Mutations in a minibinder against a Pararhizobium polonicum thioesterase domain-containing protein

The target is a thioesterase domain-containing protein from Pararhizobium polonicum.

Target sequence: MKVLREEGGEVEISLRSRPELTNRKGDIHGGVLASLIDLAASRATRSLGELKGVSTVTLLTNYIAPAQGDITIRATVLKAGRSTSFVDVRICNADGDLAATGSITLRIIR

Starting minibinder: HKSKSVKVIIEFDDDDDDDVLVDEILRALAKNPDFGPEDQHRLFRALKDAVADAKARGEKRAEVNFTAQ

Folding the sequences together gives this model.
Amino acid sequence: MKVLREEGGEVEISLRSRPELTNRKGDIHGGVLASLIDLAASRATRSLGELKGVSTVTLLTNYIAPAQGDITIRATVLKAGRSTSFVDVRICNADGDLAATGSITLRIIR
Amino acid sequence: HKSKSVKVIIEFDDDDDDDVLVDEILRALAKNPDFGPEDQHRLFRALKDAVADAKARGEKRAEVNFTAQ
């Protein structure tokens, strides 16, 4: 896993697919994708400033197409209030096609 | 019906960076593919918290006893 960009409520992560992360068809497991979405949303929120932490309140995922090979995870803070952050996350395959989306609400711990 | 339970252990060095630790957590998660996506995500969060807590105590090992919902 490599973090390519992390500032101003924006995160971009590159992940190389490995056999241990996939099923027999080479599809990355949905639980792995959900975990990457949560991680990216947390890092995007933390990139706005110094925080004690964040806690995921809700995470909604849509699995749109198989995630195979190398993927890119992009998270954008849509709004960060005093105690809550709303984050949009997209996962794309190497060809740029959308594999999954995430809508995340985080509690901000200052 | 019965819930699945698993014990997961992650060992690490003091100087492992966060990206290495995330890779180890994802590897441990993938060893339990029978859990559905929501339970896998819950396990990821439990492991991440356990690793953070162990590092804060100066320990090199985190252990989670996890039960699927």
């Amino acid at each position: 896993m490599k973090v390519l960009r992390e500032e101003g409520g924006e995160v971009e992560i590159s992940l190389r697919s490995r056999p241990e992360l996939t099923n027999r068809k080479g599809d990355i497991h949905g639980g792995v994708l959900a975990s990457l979405i949560d991680l990216a949303a947390s890092r995007a929120t933390r990139s706005l400033g110094e925080l004690k932490g964040v806690s995921t309140v809700t995470l909604l995922t849509n699995y749109i197409a198989p995630a195979q090979g190398d993927i890119t995870i992009r998270a954008t803070v849509l709004k960060a209030g005093r105690s809550t952050s709303f984050v949009d996350v997209r996962i794309c395959n190497a060809d740029g096609d959308l594999a999954a989306t995430g809508s995340i609400t985080l509690r901000i711990i200052r | 019906h019965k819930s699945k339970s698993v014990k997961v252990i992650i060992e690490f060095d003091d100087d492992d960076d966060d990206d290495v630790l995330v890779d180890e957590i994802l590897r441990a998660l993938a060893k339990n593919p029978d859990f559905g996506p929501e339970d896998q995500h819950r396990l990821f969060r439990a492991l991440k918290d356990a690793v953070a807590d162990a590092k804060a105590r100066g320990e090199k090992r985190a252990e989670v006893n996890f039960t699927a919902q």

All structures and effects described here were computed from models of the binding interface, and none was measured.

The first mutant was D18E, in the binder's first helix, where D18 only grazed target R43. It was predicted to leave the stability of the complex about unchanged, and the starting design remained the baseline. The longer glutamate formed a salt bridge with R43, but binder D23 lost its bridge to target R18, so the two may have cancelled.

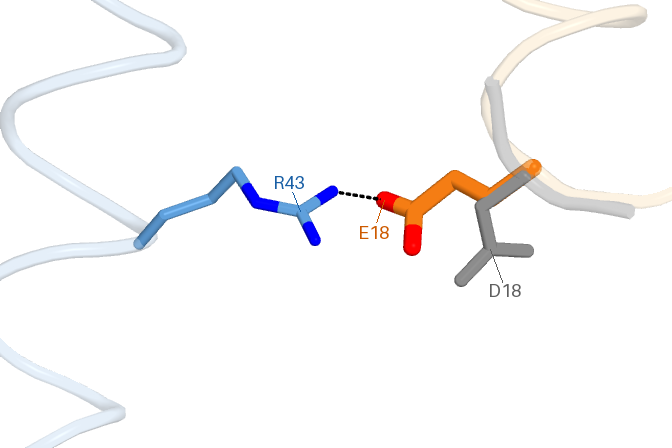
D18E beside target R43, with the old side chain in gray, the new one in orange and target residues in blue. In every panel, a dashed line is a polar contact in that particular model; the text goes by what most predictions agree on, which may be fewer bonds.

Next came D19N/D23Y/L29F/R45A. In the first helix, D19 and D23 both lay against target M1 and formed salt bridges with target R43 and R18, respectively, while L29 rested on target V32. R45, in the second helix, brushed target D38, S55 and T56. The set was predicted to destabilize the complex and was dropped. No reliable binding pose emerged. Removing the acidic partners of the target's arginines may have contributed, but no mutation could be singled out.

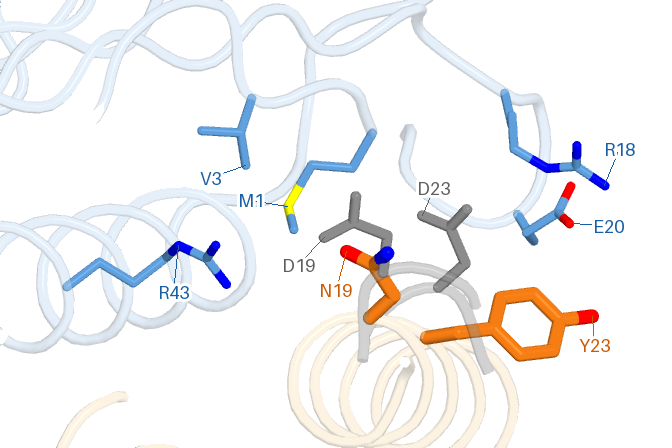
D23Y and D19N with target M1, V3, R18, E20 and R43.

D23N/F44I altered both helices. Besides its salt bridge, D23 hydrogen-bonded to the backbone of target M1, and F44 lay against target S35. This pair was predicted to destabilize the complex and was not kept. The model could not place the binder with confidence, leaving the lost charge and the lost aromatic ring both possible causes.

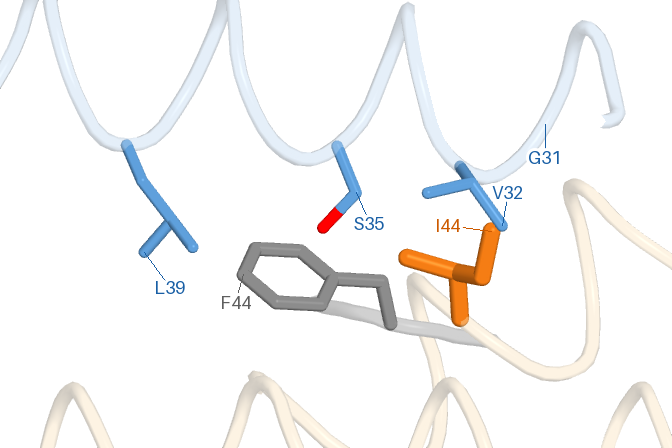
F44I with target G31, V32, S35 and L39.

P33N changed a proline in the loop between the helices that made only glancing contact with target H29. The prediction was a less stable complex with no dependable pose, so the proline stayed. So little contact hardly explains the loss, and the rigid ring may instead help shape the loop.

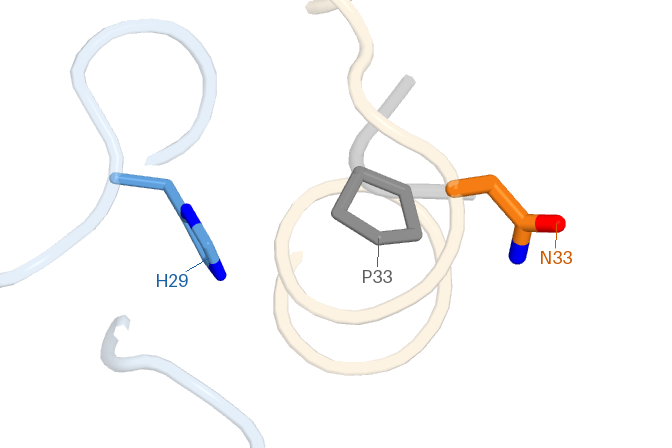
P33N, overlaid on the baseline pose, near target H29.

In L26F/F44L, the first-helix leucine had lightly touched target L21, V32, S35 and L36, and the phenylalanine had covered target S35. The exchange was predicted to destabilize the complex greatly and was discarded. Without a trustworthy pose, added bulk at 26 could not be separated from the missing ring at 44.

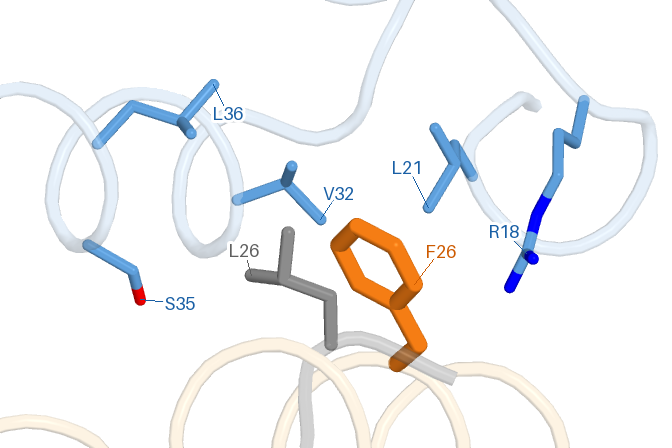
L26F among target R18, L21, V32, S35 and L36.

D23N/F44N put asparagine in place of both the aspartate paired with target R18 and the ring on target S35. A large destabilization was predicted, again with an uncertain pose, and the baseline stood. This mutant fared worse than D23N/F44I, suggesting that a small polar residue suits position 44 even less than an aliphatic one.

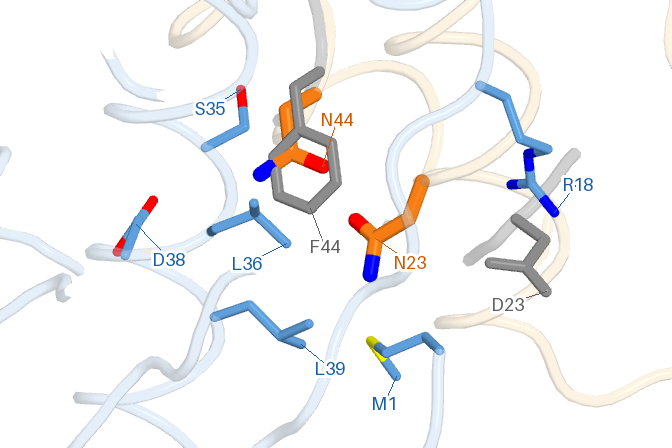
F44N and D23N, overlaid on the baseline pose, with target M1, R18, S35, L36, D38 and L39.

R27I replaced a first-helix arginine that packed against target E20 and formed a salt bridge with it, but also sat near the positive charge of target R18. The mutation was predicted to stabilize the complex and entered the baseline. Isoleucine kept the packing on E20 without any charge. Relief from repulsion by R18 probably outweighed the lost salt bridge.

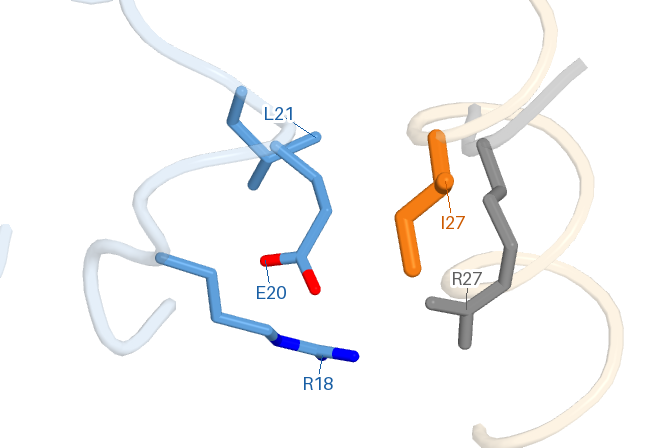
R27I with target R18, E20 and L21.

The next mutant was D19E/P37A. In this baseline D19 only rested on target M1, and P37, early in the second helix, lay on target G30. Together the mutations were predicted to stabilize the complex, and both were carried forward. A37 kept the G30 contact, while E19 touched target M1 and K2 and hydrogen-bonded to the backbone of target V3. The glutamate's extra reach is a plausible reason, though neither mutation was tested alone.

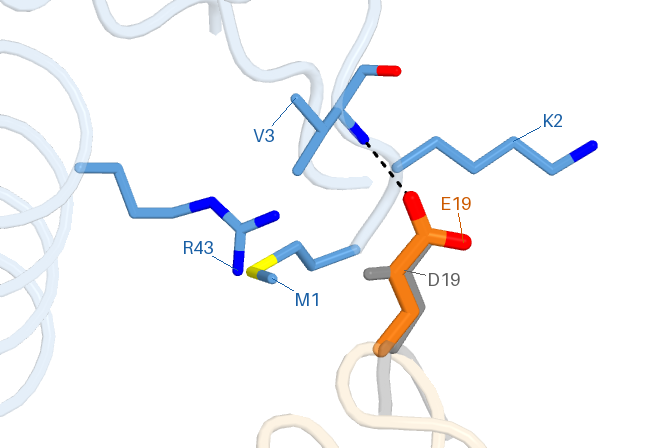
D19E with target M1, K2, V3 and R43.

L26F was then tried by itself, at a leucine that now packed against target L36. Predicted stability hardly moved, and leucine was retained. The ring reached target L15 and V32 as well as L36, and binder D18 gained a salt bridge with target R43, all to no net benefit. This pocket apparently accepts a larger hydrophobic residue, which casts suspicion on F44L in the earlier pair, although the baseline had since changed.

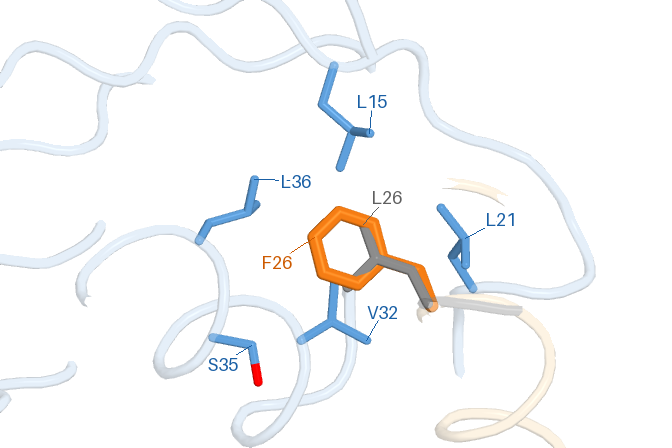
L26F with target L15, L21, V32, S35 and L36.

R45A removed a second-helix arginine that, in this baseline, formed a salt bridge with target D38 and a hydrogen bond with target T56. It was predicted to destabilize the complex, so R45 stayed. Alanine made no lasting contact. Binder A37 also came off target G30, and binder H41 off target A34 and S35, suggesting that the arginine helped hold the whole helix against the target.

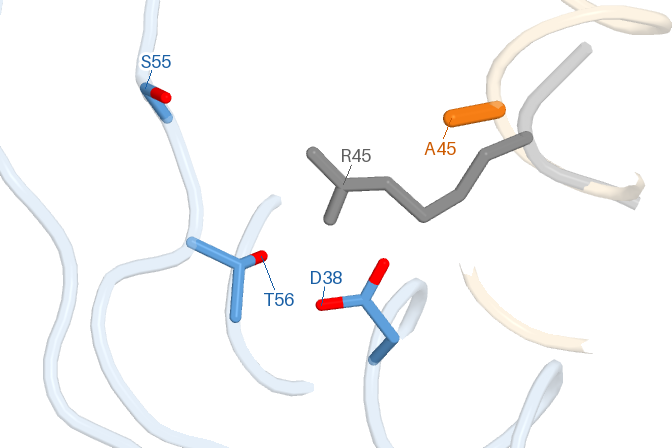
R45A with target D38, S55 and T56.

D18N/A37G changed the aspartate that skimmed target R43 and the alanine seated on target G30. The complex was predicted to be strongly destabilized, and the pair was set aside. Neither new residue held a contact, and binder H41 left target A34. Glycine offers no side chain to pack and tends to loosen a helix, but the charge lost at 18 may share the blame.

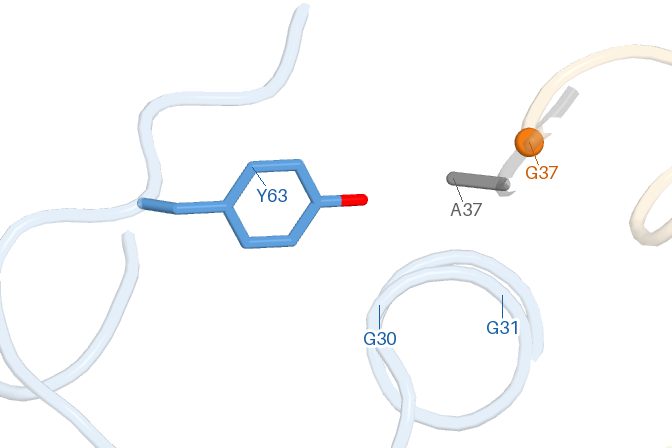
A37G with target G30, G31 and Y63.

E19R/L29M/R45F/K48M spanned both helices. E19 had engaged target M1, K2 and V3, L29 had touched target V32, R45 had bonded to target D38 and T56, and K48 had just reached target L39. The combination was predicted to destabilize the complex severely and was rejected. It gave no credible pose. Placing a positive charge near target K2 and R43 and removing the polar contacts of R45 were both possible causes.

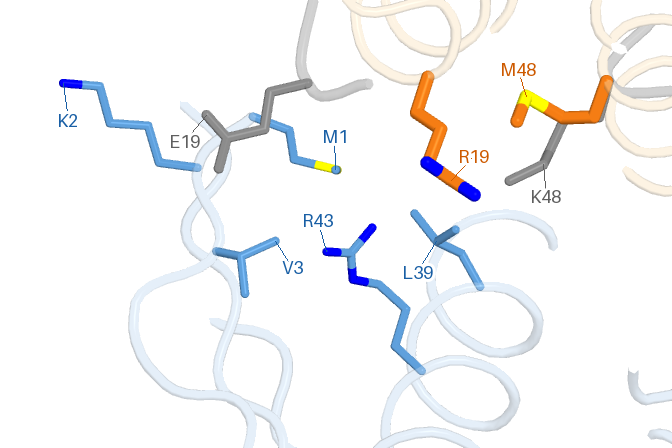
E19R and K48M, overlaid on the baseline pose, with target M1, K2, V3, L39 and R43.

F44Y added a hydroxyl to the ring lying on target S35. The predicted effect was neutral, and phenylalanine remained. Tyrosine packed on S35 too, while the contact with target V32 passed from binder L29 to binder L26. The shared six-membered ring seems to be what matters here.

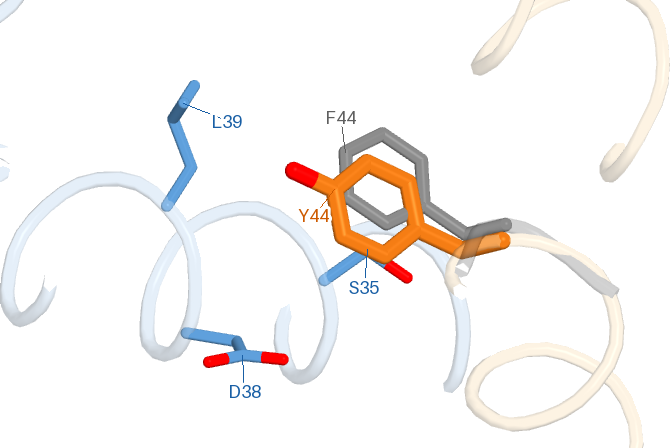
F44Y with target S35, D38 and L39.

D18E was tried on the current baseline, where D18 still had only a marginal contact with target R43. Once more it was predicted neither to stabilize nor to destabilize the complex, and it was left out. E18 bridged to R43, and binder L26 took over target V32 from binder L29. This salt bridge appears to add little, perhaps because water competes for the charges.

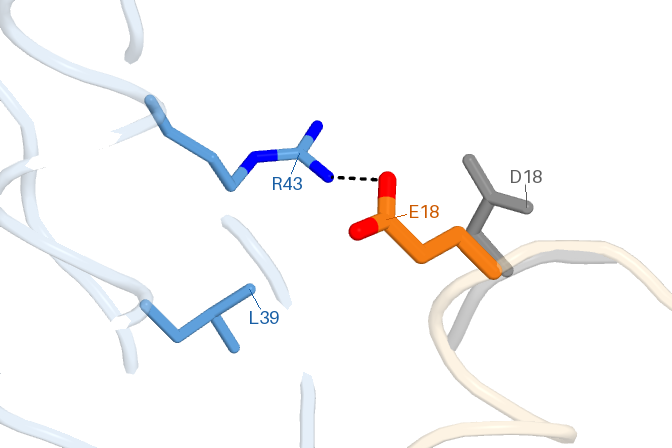
D18E with target L39 and R43.

L29I swapped the first-helix leucine on target V32 for its isomer. It was predicted to stabilize the complex substantially and became the baseline. I29 stayed on V32, binder L26 now packed there as well, and binder D18 bridged to target R43. Isoleucine branches closer to the backbone, which may let both hydrophobic residues fit around the valine, where previously only one had at a time.

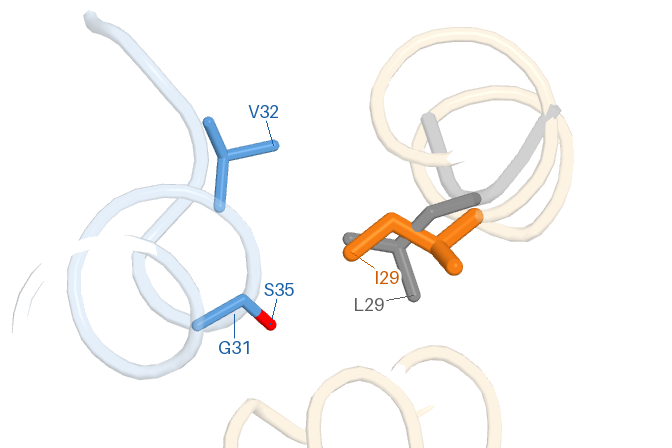
L29I with target G31, V32 and S35.

In D23L/N32Y/K48H/K55R, D23 had hydrogen-bonded to the backbone of target M1 and K48 had grazed target L39, while loop residue N32 and second-helix K55 had no persistent target contact. The prediction was a more stable complex, and all four were adopted. L23 packed against target R18, H48 still only skimmed L39, and Y32 and R55 stayed clear of the target. Binder E19 traded its target K2 contact and V3 hydrogen bond for packing on V3 and a salt bridge with target R43, which binder D18 gave up. Leucine lying along the hydrocarbon part of R18 may explain the gain, but its effect was not isolated.

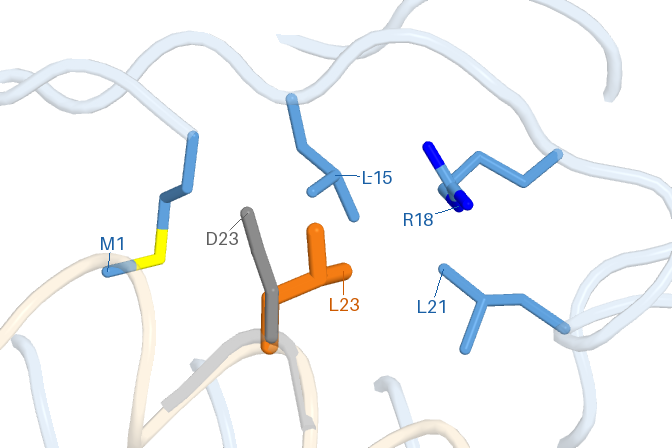
D23L with target M1, L15, R18 and L21.

D17T/V22A/A37P/K60G combined two loop positions away from the target, D17 and K60, with V22, which packed on target M1 and L39, and A37, on target G30. Predicted stability stayed about level, and the baseline was unchanged. The new loop residues made no steady contacts, A22 kept only a faint touch on M1 and L39, and P37 sat on G30. Alanine at 22 and proline at 37 therefore seemed tolerable, unless opposing effects were masking each other.

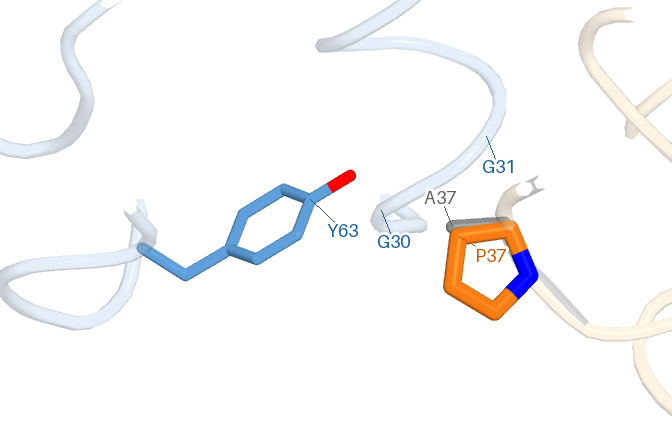
A37P with target G30, G31 and Y63.

F44H placed a smaller, more polar ring where phenylalanine met target S35. This was predicted to destabilize the complex and was not adopted. Histidine still touched S35, but binder V22 lost target L39. A larger, more hydrophobic ring probably supports the neighboring packing better.

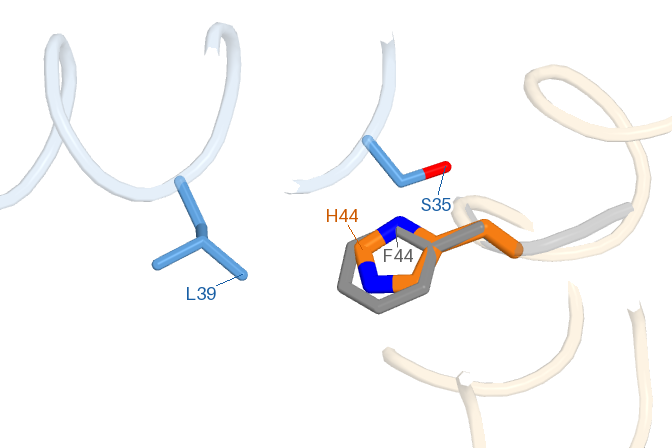
F44H with target S35 and L39.

The best design overall carried D19E/D23L/R27I/L29I/N32Y/P37A/K48H/K55R. It was predicted to form a far more stable complex than the starting design, with a confidently modelled interface.

Final minibinder: HKSKSVKVIIEFDDDDDDEVLVLEILIAIAKYPDFGAEDQHRLFRALHDAVADARARGEKRAEVNFTAQ

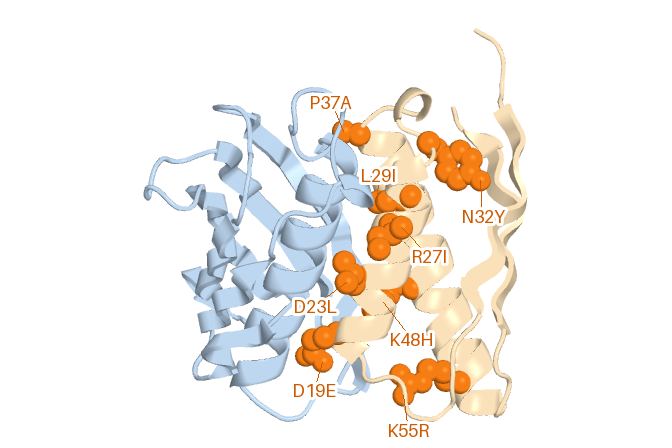
The final complex, with the target in pale blue, the binder in pale orange and side chains that differ from the start as orange spheres.

For this target, the predictions favor a largely hydrophobic face on the binder's first helix: V22 on target M1 and L39, L23 along target R18, L26 on target V32 and L36, I27 on target E20, I29 on target V32 and A30 on target L21. Isoleucine at 27 and 29 has the clearest support, since each was tested alone. An acidic residue fits at 19, where glutamate meets target M1, V3 and R43, whereas lengthening D18 toward R43 brought no predicted gain.

On the second helix, the models favor alanine or proline at 37 against target G30, and phenylalanine or tyrosine at 44 against target S35. Q40 hydrogen-bonds to the backbone of target G31, and H41 packs on target A34 and S35 and hydrogen-bonds to target D38, though neither was varied. R45 and the loop's P33 are worth keeping, since replacing either was predicted to cost stability, even though neither is among the final design's main contacts. The predictions argue against a positive charge at 27 beside target R18 and against histidine at 44. With less certainty, because they were seen only in combinations, they also disfavor non-aromatic residues at 44, glycine at 37 and arginine at 19.